# Fitting a nanobody to a Nocardioidaceae peptidase

The surface this nanobody covers is a patch of helices, a little strand and neighbouring loops on a peptidase from Nocardioidaceae. It mixes hydrophobic side chains with many acidic ones and includes the target's C-terminal tail.

Target sequence: MRGPAVLPAVPGRPELPTGRERFDDLALGIVTEIDSRWQDRLGLVEYAVEDTPQIPDDWTSGTVPLSSLVRGSGATPTRLVLFRRPIEHRCETRTDLEAMVLTIVVEQVAELLGIEAEDVDPRYDTGD

Starting nanobody: QLQLQESGPGLVKPSETLSLTCTVSGGSSSISGKAWGWIRQPPGKGLEWIGHILHPRIPHYEPSLENRVTISVDTSKNQFSLKLSSVTAADTAVYYCARVRLATGSFHRGQGTLVTVSS

Here is the predicted structure of the unmutated complex.
């Protein structure tokens, strides 16, 4: 007599975050901080992460965009998308990833506001 | 407004190291915390990305060149540099330094400098 070998999930122990979940949590933190600082001027911005950008899997150019920004109009919100795979591919450590995501978000928010990237977030100018 | 000026020898012998410097000036032009890169255009061909660096810690190079290329930054001189080792005639090109927008992959580049690899 042989029942299923599957044990129940361990109660109260959260699953370790996947690489996608760790990226999303890091990106959400950065986005939330910058958006809250500028929300009076930004209006509604939708932020998203996509794993598979609209770039072929055999892409070999280092000039591939790491994000897309589509400025909204009327009732359509502005949409900023981070491309996780190409961003992670360029980074070895969590500190690298934080710097890369910060740089990307600051560059796009600066574009939206029509101001210098250094004025969006002081961490941009220091490379931290 | 941002200005980028390439400098370095215009002639390099095969097997030696191509070495170029880009001087950054204009605007509130701190070189720190920004992405800087090099691109080239071989004769009769399109632009080829060489690499860039998000100073101080995140280089990203074209895979076919990765073993031969180094991009570095000198904050005290507001300059960044390219070293490309073991050059051949295939490395003859106009070389441009650039400010890189990481978000979009676009470049604001300098005027370019021709480097010829020849005996």
């Amino acid at each position: 007599m042989r029942g299923p070998a599957v044990l129940p999930a361990v109660p109260g122990r959260p699953e370790l975050p996947t690489g996608r979940e760790r990226f999303d949590d890091l990106a959400l933190g950065i986005v939330t901080e910058i958006d809250s600082r500028w929300q009076d001027r930004l209006g509604l911005v939708e932020y998203a992460v996509e794993d598979t950008p609209q770039i072929p899997d055999d892409w070999t150019s280092g000039t591939v965009p790491l994000s897309s920004l589509v400025r909204g109009s009327g009732a359509t919100p502005t949409r900023l998308v981070l491309f996780r795979r190409p961003i992670e591919h360029r980074c070895e450590t969590r500190t690298d990833l934080e710097a890369m995501v910060l740089t990307i978000v600051v560059e796009q928010v600066a574009e939206l506001l029509g101001i210098e990237a250094e004025d969006v977030d002081p961490r941009y100018d220091t490379g931290d | 407004q941002l200005q980028l000026q390439e400098s370095g020898p215009g002639l390099v012998k095969p097997s030696e190291t191509l070495s170029l410097t880009c001087t950054v000036s204009g605007g509130s032009s701190s070189i720190s915390g920004k992405a800087w890169g090099w691109i080239r255009q071989p004769p009769g061909k399109g632009l080829e990305w060489i690499g860039h660096i998000l100073h101080p810690r995140i280089p990203h190079y074209e895979p076919s060149l990765e073993n031969r290329v180094t991009i570095s930054v000198d904050t005290s001189k507001n300059q960044f540099s390219l070293k490309l080792s073991s050059v051949t005639a295939a490395d003859t090109a106009v070389y441009y330094c650039a400010r890189v927008r990481l978000a979009t992959g676009s470049f604001h580049r300098g005027q370019g400098t021709l480097v010829t690899v020849s005996s």

All structures here are computed, as is each gain or loss in binding, and none has been checked by experiment. Numbering runs sequentially along each chain and follows no antibody scheme.

Every mutation is in the nanobody, whose binding loops are CDR1, CDR2 and CDR3. Each mutant is made from and compared with the current lead, the best design up to that point.

## The three loops and their footing

What happens with phenylalanine in place of Leu54, in CDR2? The mutation is predicted to be harmful. Leucine rests against the target's Met100 and Thr103, and the ring keeps both while reaching Ala99. Nearby, however, the binder's Ile58 leaves target Asp96 and Met100 for Glu92, so the extra bulk may unsettle the loop in this setting.

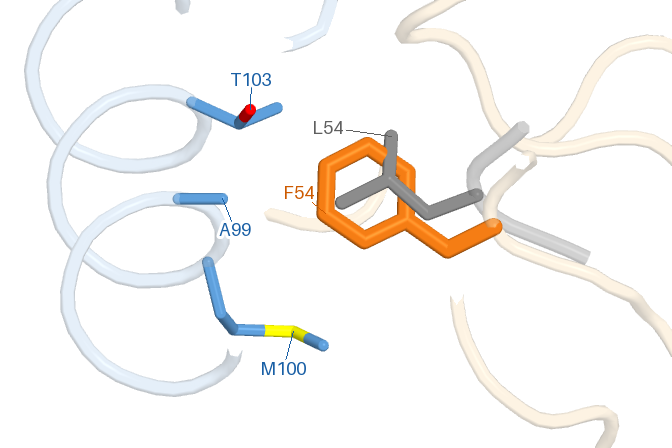
Phenylalanine (orange) in place of Leu54 (gray), with the target's Ala99, Met100 and Thr103 in blue. Throughout, dashed lines are the polar contacts of just the one model drawn; the text counts only contacts that most of the models share.

How does a mutant fare with histidine in place of Lys34, aspartate in place of Arg57, isoleucine in place of Leu102 and lysine in place of Gly105? It is predicted to be very harmful, and no reliable binding position emerges. In the current lead, Lys34 forms a salt bridge with target Glu118, and the binder's Leu102 lies against target Thr103. Removing positive charges from CDR1 and CDR2 may suit an acidic surface poorly, but no single mutation can be blamed.

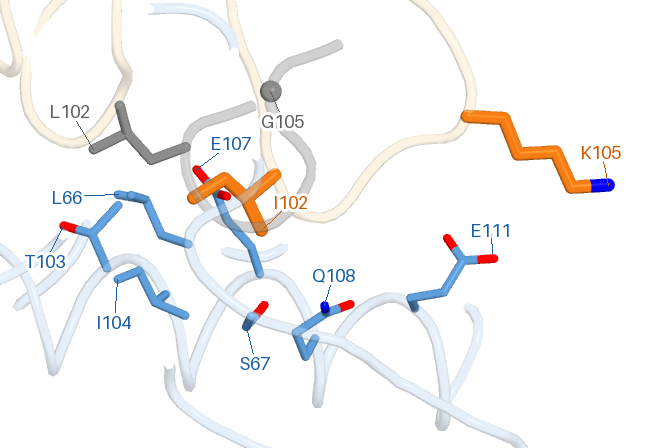
Isoleucine in place of Leu102 and lysine in place of Gly105, laid onto the earlier pose near target Leu66, Thr103 and Glu107.

What about glycine in place of Ser32, threonine in place of His55 and serine in place of Gly105? The prediction is strongly harmful, with an uncertain bound position. The original residues only graze the target, Ser32 and His55 at its tail and Gly105 around its Thr63, so their contacts do not explain the loss.

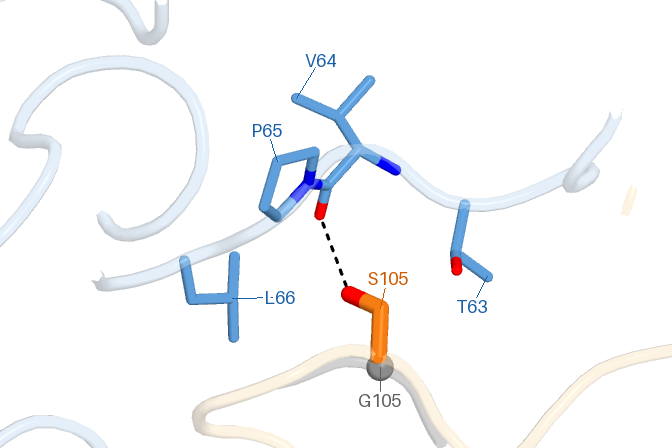
Serine in place of Gly105, beside target Thr63, Val64, Pro65 and Leu66.

What follows from histidine in place of Ser32, serine in place of Gly33, tyrosine in place of Lys34 and asparagine in place of Leu54? This set is predicted to be highly harmful, and the nanobody cannot be placed with confidence. Tyrosine lacks the charge that pairs Lys34 with target Glu118, while polar asparagine seems a poor partner for target Met100. Either could contribute.

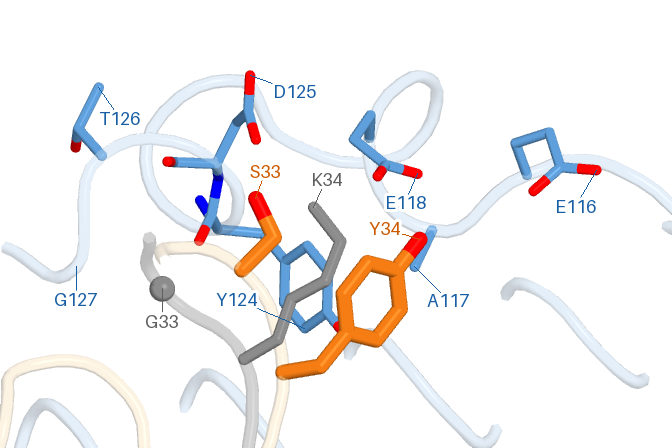
Tyrosine in place of Lys34 and serine in place of Gly33, laid onto the earlier pose near target Glu118, Tyr124 and Asp125.

How do arginine in place of Lys34, leucine in place of Ile58 and threonine in place of Leu102 work out? Together they are predicted to be very harmful, leaving no dependable pose. Arginine keeps the charge facing target Glu118, and leucine keeps a hydrophobic group for target Met100, while threonine offers less to target Thr103. Shape may therefore matter as well as chemical class at one or more of these sites.

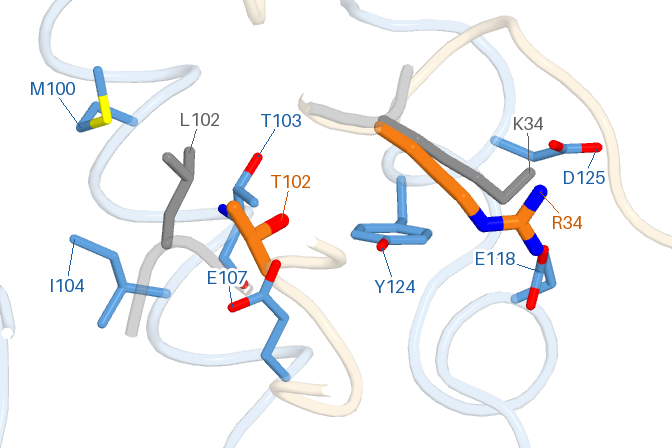
Threonine in place of Leu102 and arginine in place of Lys34, laid onto the earlier pose near target Thr103, Glu107 and Glu118.

What does leucine in place of Gly33 do by itself? Its predicted effect is severely harmful, and the bound arrangement becomes unclear. This CDR1 glycine skims the target's tail from Tyr124 to Gly127. With the surrounding residues as they stand, the loop may be unable to accommodate a large side chain.

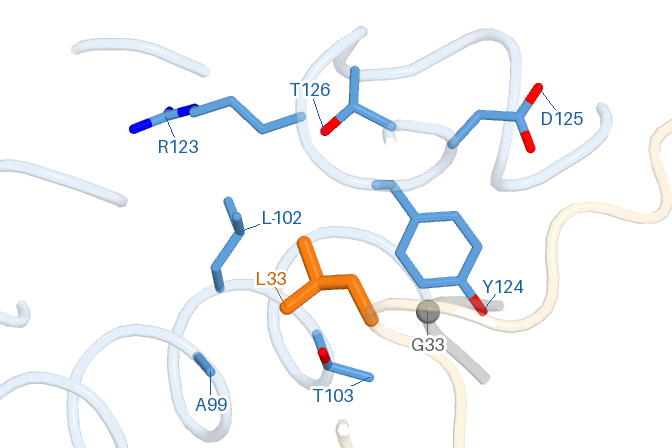
Leucine in place of Gly33, near target Thr103, Arg123 and Tyr124.

And tyrosine in place of Arg101, in CDR3? This is predicted to be helpful, and the mutant becomes the current lead. Arginine donates a hydrogen bond to the backbone of target Glu107, whereas tyrosine lies against that residue. The binder's framework residue Trp49 also picks up target Ser61. A fairly rigid ring may cover this spot better than a flexible charged chain, even beside an acidic residue.

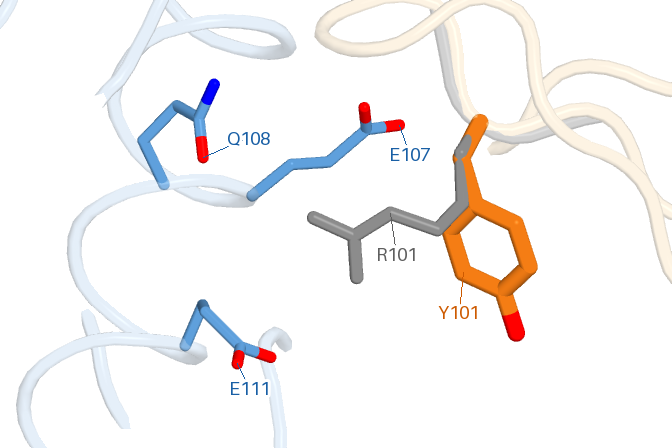
Tyrosine in place of Arg101, with target Glu107, Gln108 and Glu111.

## CDR1 at the tail and CDR2 on the helices

What comes of serine in place of Ala35, phenylalanine in place of Ile58 and tyrosine in place of His60? The combination is predicted to be very harmful and yields no trustworthy pose. Ala35 has no lasting contact, but Ile58 and His60 sit by the target's Asp96 and Arg90. Larger aromatic side chains may crowd that edge.

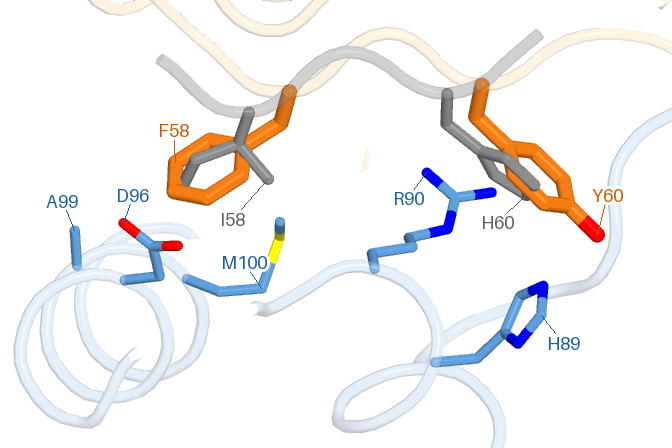
Phenylalanine in place of Ile58 and tyrosine in place of His60, near target Arg90, Asp96 and Met100.

What if glycine in place of Ser32 accompanies leucine in place of Gly33 and phenylalanine in place of Leu54? The trio is predicted to be helpful and is carried forward. The nanobody shifts, and Leu33 settles against target Tyr124 and Gly127, with its backbone hydrogen-bonded to target Thr103 and to the backbone of Tyr124. Phe54 reaches target Ala99, and the binder's Arg99 gains a salt bridge with target Glu118, although CDR3 loses backbone bonds to target Leu66.

Leu33 and Phe54 are each predicted to be harmful alone in the starting design. Flexible Gly32 may let them fit, but they may also help each other, and Tyr101 is now present too.

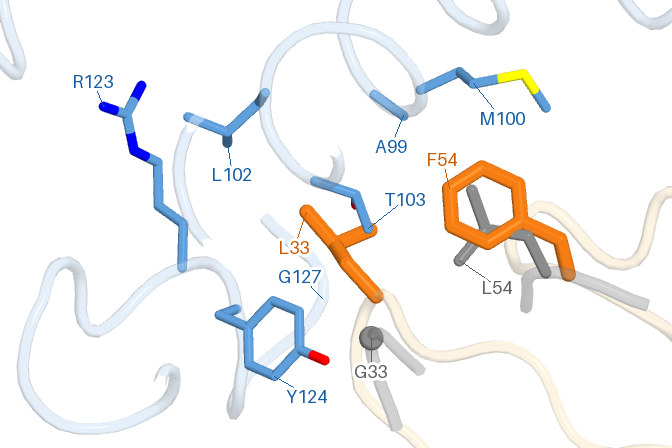
Leucine in place of Gly33 and phenylalanine in place of Leu54, with target Ala99, Met100, Thr103 and Tyr124.

How does the current lead take tyrosine in place of both Gly32 and Leu33, plus threonine in place of Tyr101? The predicted result is harmful. Tyr32 touches target Gly127 and Thr101 still meets target Glu107. Tyr33 contacts target Ala99, Arg123 and Tyr124 but loses the backbone pairing with Tyr124, which the added bulk may not make up for.

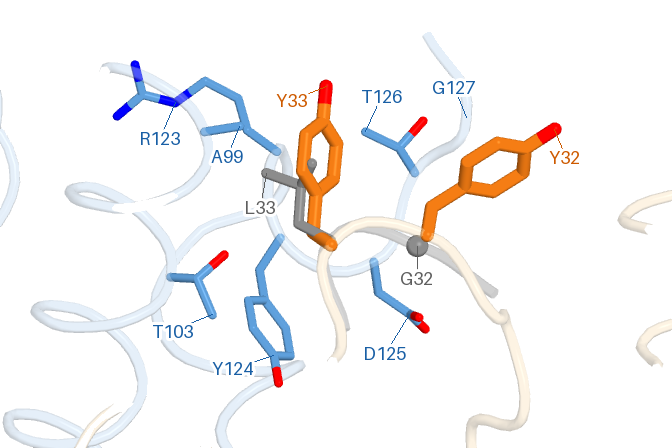
Tyrosine in place of both Leu33 and Gly32, near target Ala99, Arg123, Tyr124 and Gly127.

What about alanine in place of Leu33, histidine in place of Pro56 and tryptophan in place of Ile58? These are predicted to be harmful. His56 reaches target Gly127, and Trp58 spreads over target Thr95, Asp96 and Ala99. Yet Ala33 lacks leucine's backbone bond to target Thr103, and the binder's Leu102 also loses touch with that threonine. New peripheral contacts may be worth less than this central one.

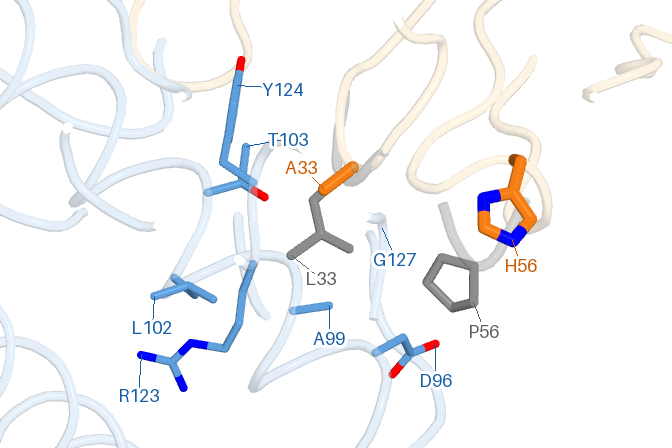
Alanine in place of Leu33 and histidine in place of Pro56, near target Thr103, Tyr124 and Gly127.

## The acidic tail and the helix face

What is the effect of aspartate in place of Ser30, arginine in place of Lys34 and tryptophan in place of Leu102? It is predicted to be highly harmful, with no clear way of binding. Ser30 hydrogen-bonds to target Asp125, which an aspartate could repel, and Lys34 bridges target Glu118 and Asp125. Tryptophan may also be too large for leucine's place among target Leu66, Met100 and Thr103.

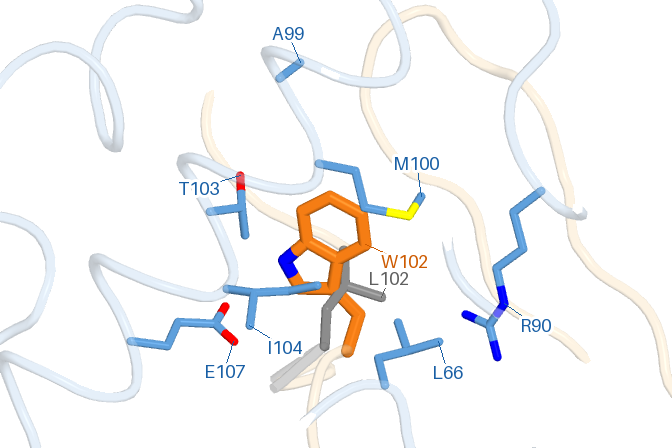
Tryptophan in place of the binder's Leu102, laid onto the earlier pose among target Leu66, Met100 and Thr103.

What does threonine in place of Pro59 change? The mutation is predicted to be harmless but brings no gain, so proline stays. Neither residue makes a lasting contact with the target, which may explain the tolerance at this CDR2 position.

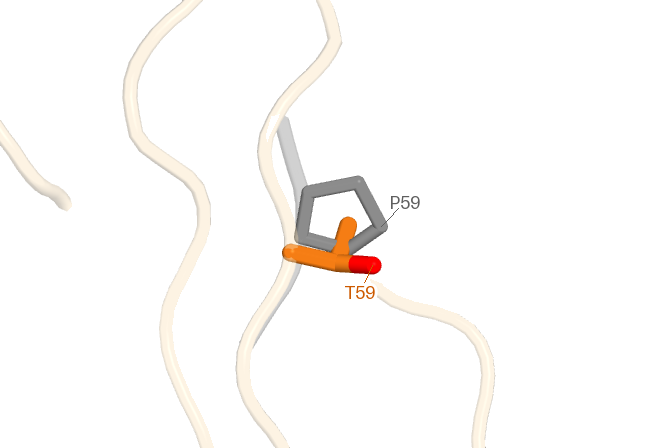
Threonine in place of Pro59, with no target residue near enough to draw.

How do arginine in place of Ser30, alanine in place of Gly32 and arginine in place of Phe54 fare? They are predicted to be very harmful, and the complex cannot be modelled confidently. Phe54 covers target Ala99, Met100 and Thr103, a largely nonpolar spot where burying a charge is probably costly. The hydrogen bonds from Ser30 to target Asp125 and the flexibility of Gly32 are also at risk.

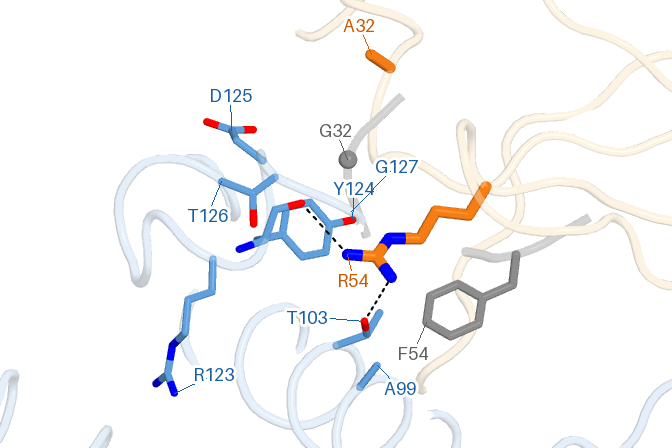
Arginine in place of Phe54 and alanine in place of Gly32, near target Ala99, Thr103 and Tyr124.

What happens with tyrosine in place of Phe54, histidine in place of both Pro56 and Leu102, and serine in place of Thr104? The prediction is strongly harmful. The nanobody moves, and Tyr54 hydrogen-bonds to the backbone of target Arg90 while leaving target Ala99 and Thr103. The binder's Leu33 loses its bond to that threonine as well. His102 keeps leucine's partners, and positions 56 and 104 make little or no contact. Added polarity on the helix face is a plausible cause.

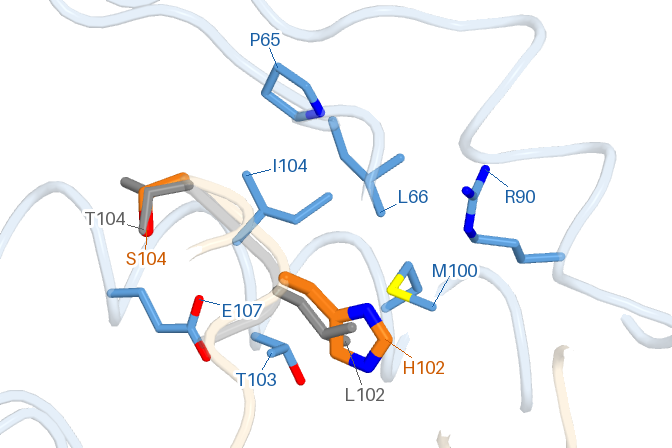
Histidine in place of Leu102 and serine in place of Thr104, near target Pro65, Leu66, Met100 and Thr103.

And threonine in place of Ser30, proline in place of Phe54, phenylalanine in place of Arg99 and isoleucine in place of Leu102? This set is predicted to be severely harmful, and its placement is unresolved. Phenylalanine cannot reproduce Arg99's salt bridge to target Glu118 or its hydrogen bond to target Tyr124. Proline removes the aromatic ring from target Met100 and may distort CDR2.

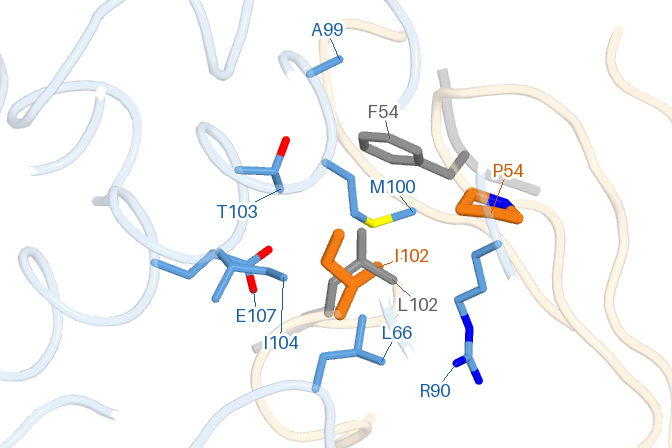
Isoleucine in place of Leu102 and proline in place of Phe54, near target Leu66, Ala99, Met100 and Thr103.

## The rim of the interface

What comes of histidine in place of Ser28, threonine in place of Ser30, glycine in place of Pro56 and aspartate in place of His60? The group is predicted to be helpful, making this mutant the current lead. His28 leans on target Glu118 where serine made a hydrogen bond, Thr30 keeps a bond to target Asp125, and Gly56 has no steady partner. Asp60 turns a hydrogen bond with target Arg90 into a salt bridge, and the binder's Leu33 gains contact with the target's Leu102. No mutation can be credited separately.

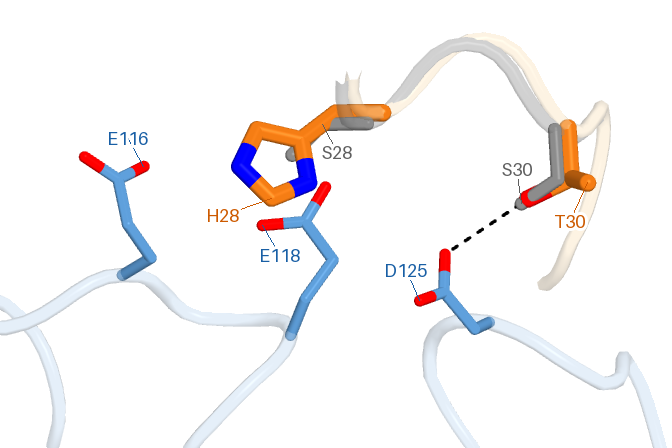
Histidine in place of Ser28 and threonine in place of Ser30, with target Glu116, Glu118 and Asp125.

What does serine in place of Asp60 do? It is predicted to be harmless, with about the same result, and aspartate is kept. Serine gives up the salt bridge and only brushes target Arg90. That charge pair is therefore unlikely to account for the preceding gain, perhaps because water competes well for charges at an edge.

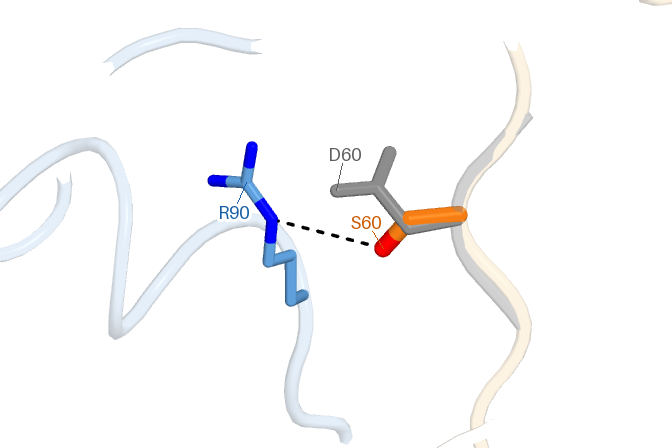
Serine in place of Asp60, beside target Arg90.

## The whole interface

The best design overall carries His28, Thr30, Gly32, Leu33, Phe54, Gly56, Asp60 and Tyr101. It is predicted to bind far better than the starting nanobody, and its interface is modelled with confidence.

Final sequence: QLQLQESGPGLVKPSETLSLTCTVSGGHSTIGLKAWGWIRQPPGKGLEWIGHIFHGRIPDYEPSLENRVTISVDTSKNQFSLKLSSVTAADTAVYYCARVYLATGSFHRGQGTLVTVSS

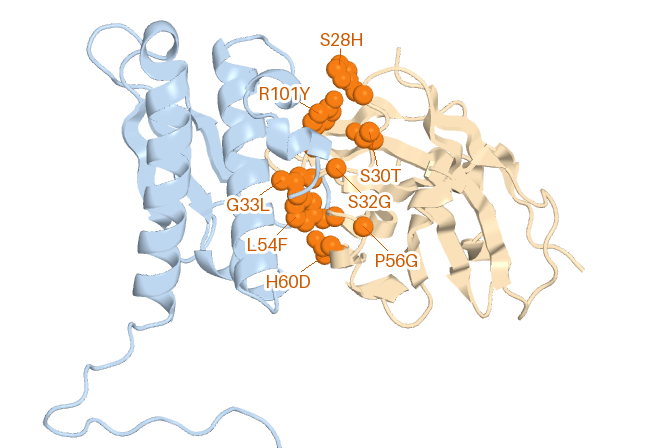
The final complex, with the target pale blue, the nanobody pale orange and the side chains that differ from the start as orange spheres.

On the target's helix around Met100 and Thr103, the predictions favor hydrophobic side chains, here the binder's Phe54 and Leu102. Beside them, they favor tyrosine over arginine at binder position 101, against target Glu107, while the backbone of binder Leu102 and Ala103 supplies hydrogen bonds to target Glu107 and Ser67.

At the target's tail, the favored design has Leu33 pairing its backbone with target Tyr124, though this leucine succeeds only in company with Gly32, Phe54 and Tyr101. The binder's positive Lys34 and Arg99 meet target Glu118, and a small hydroxyl side chain at position 30 joins Lys34 in holding target Asp125. Binder positions 59 and 60 appear more forgiving, accepting threonine and serine respectively.

The predictions disfavor mutants that put polar residues or proline at binder position 54, or that replace its Lys34, Ile58, Arg99, Leu102 or Gly105. Those warnings come from combined mutations, so each is tentative for any one position.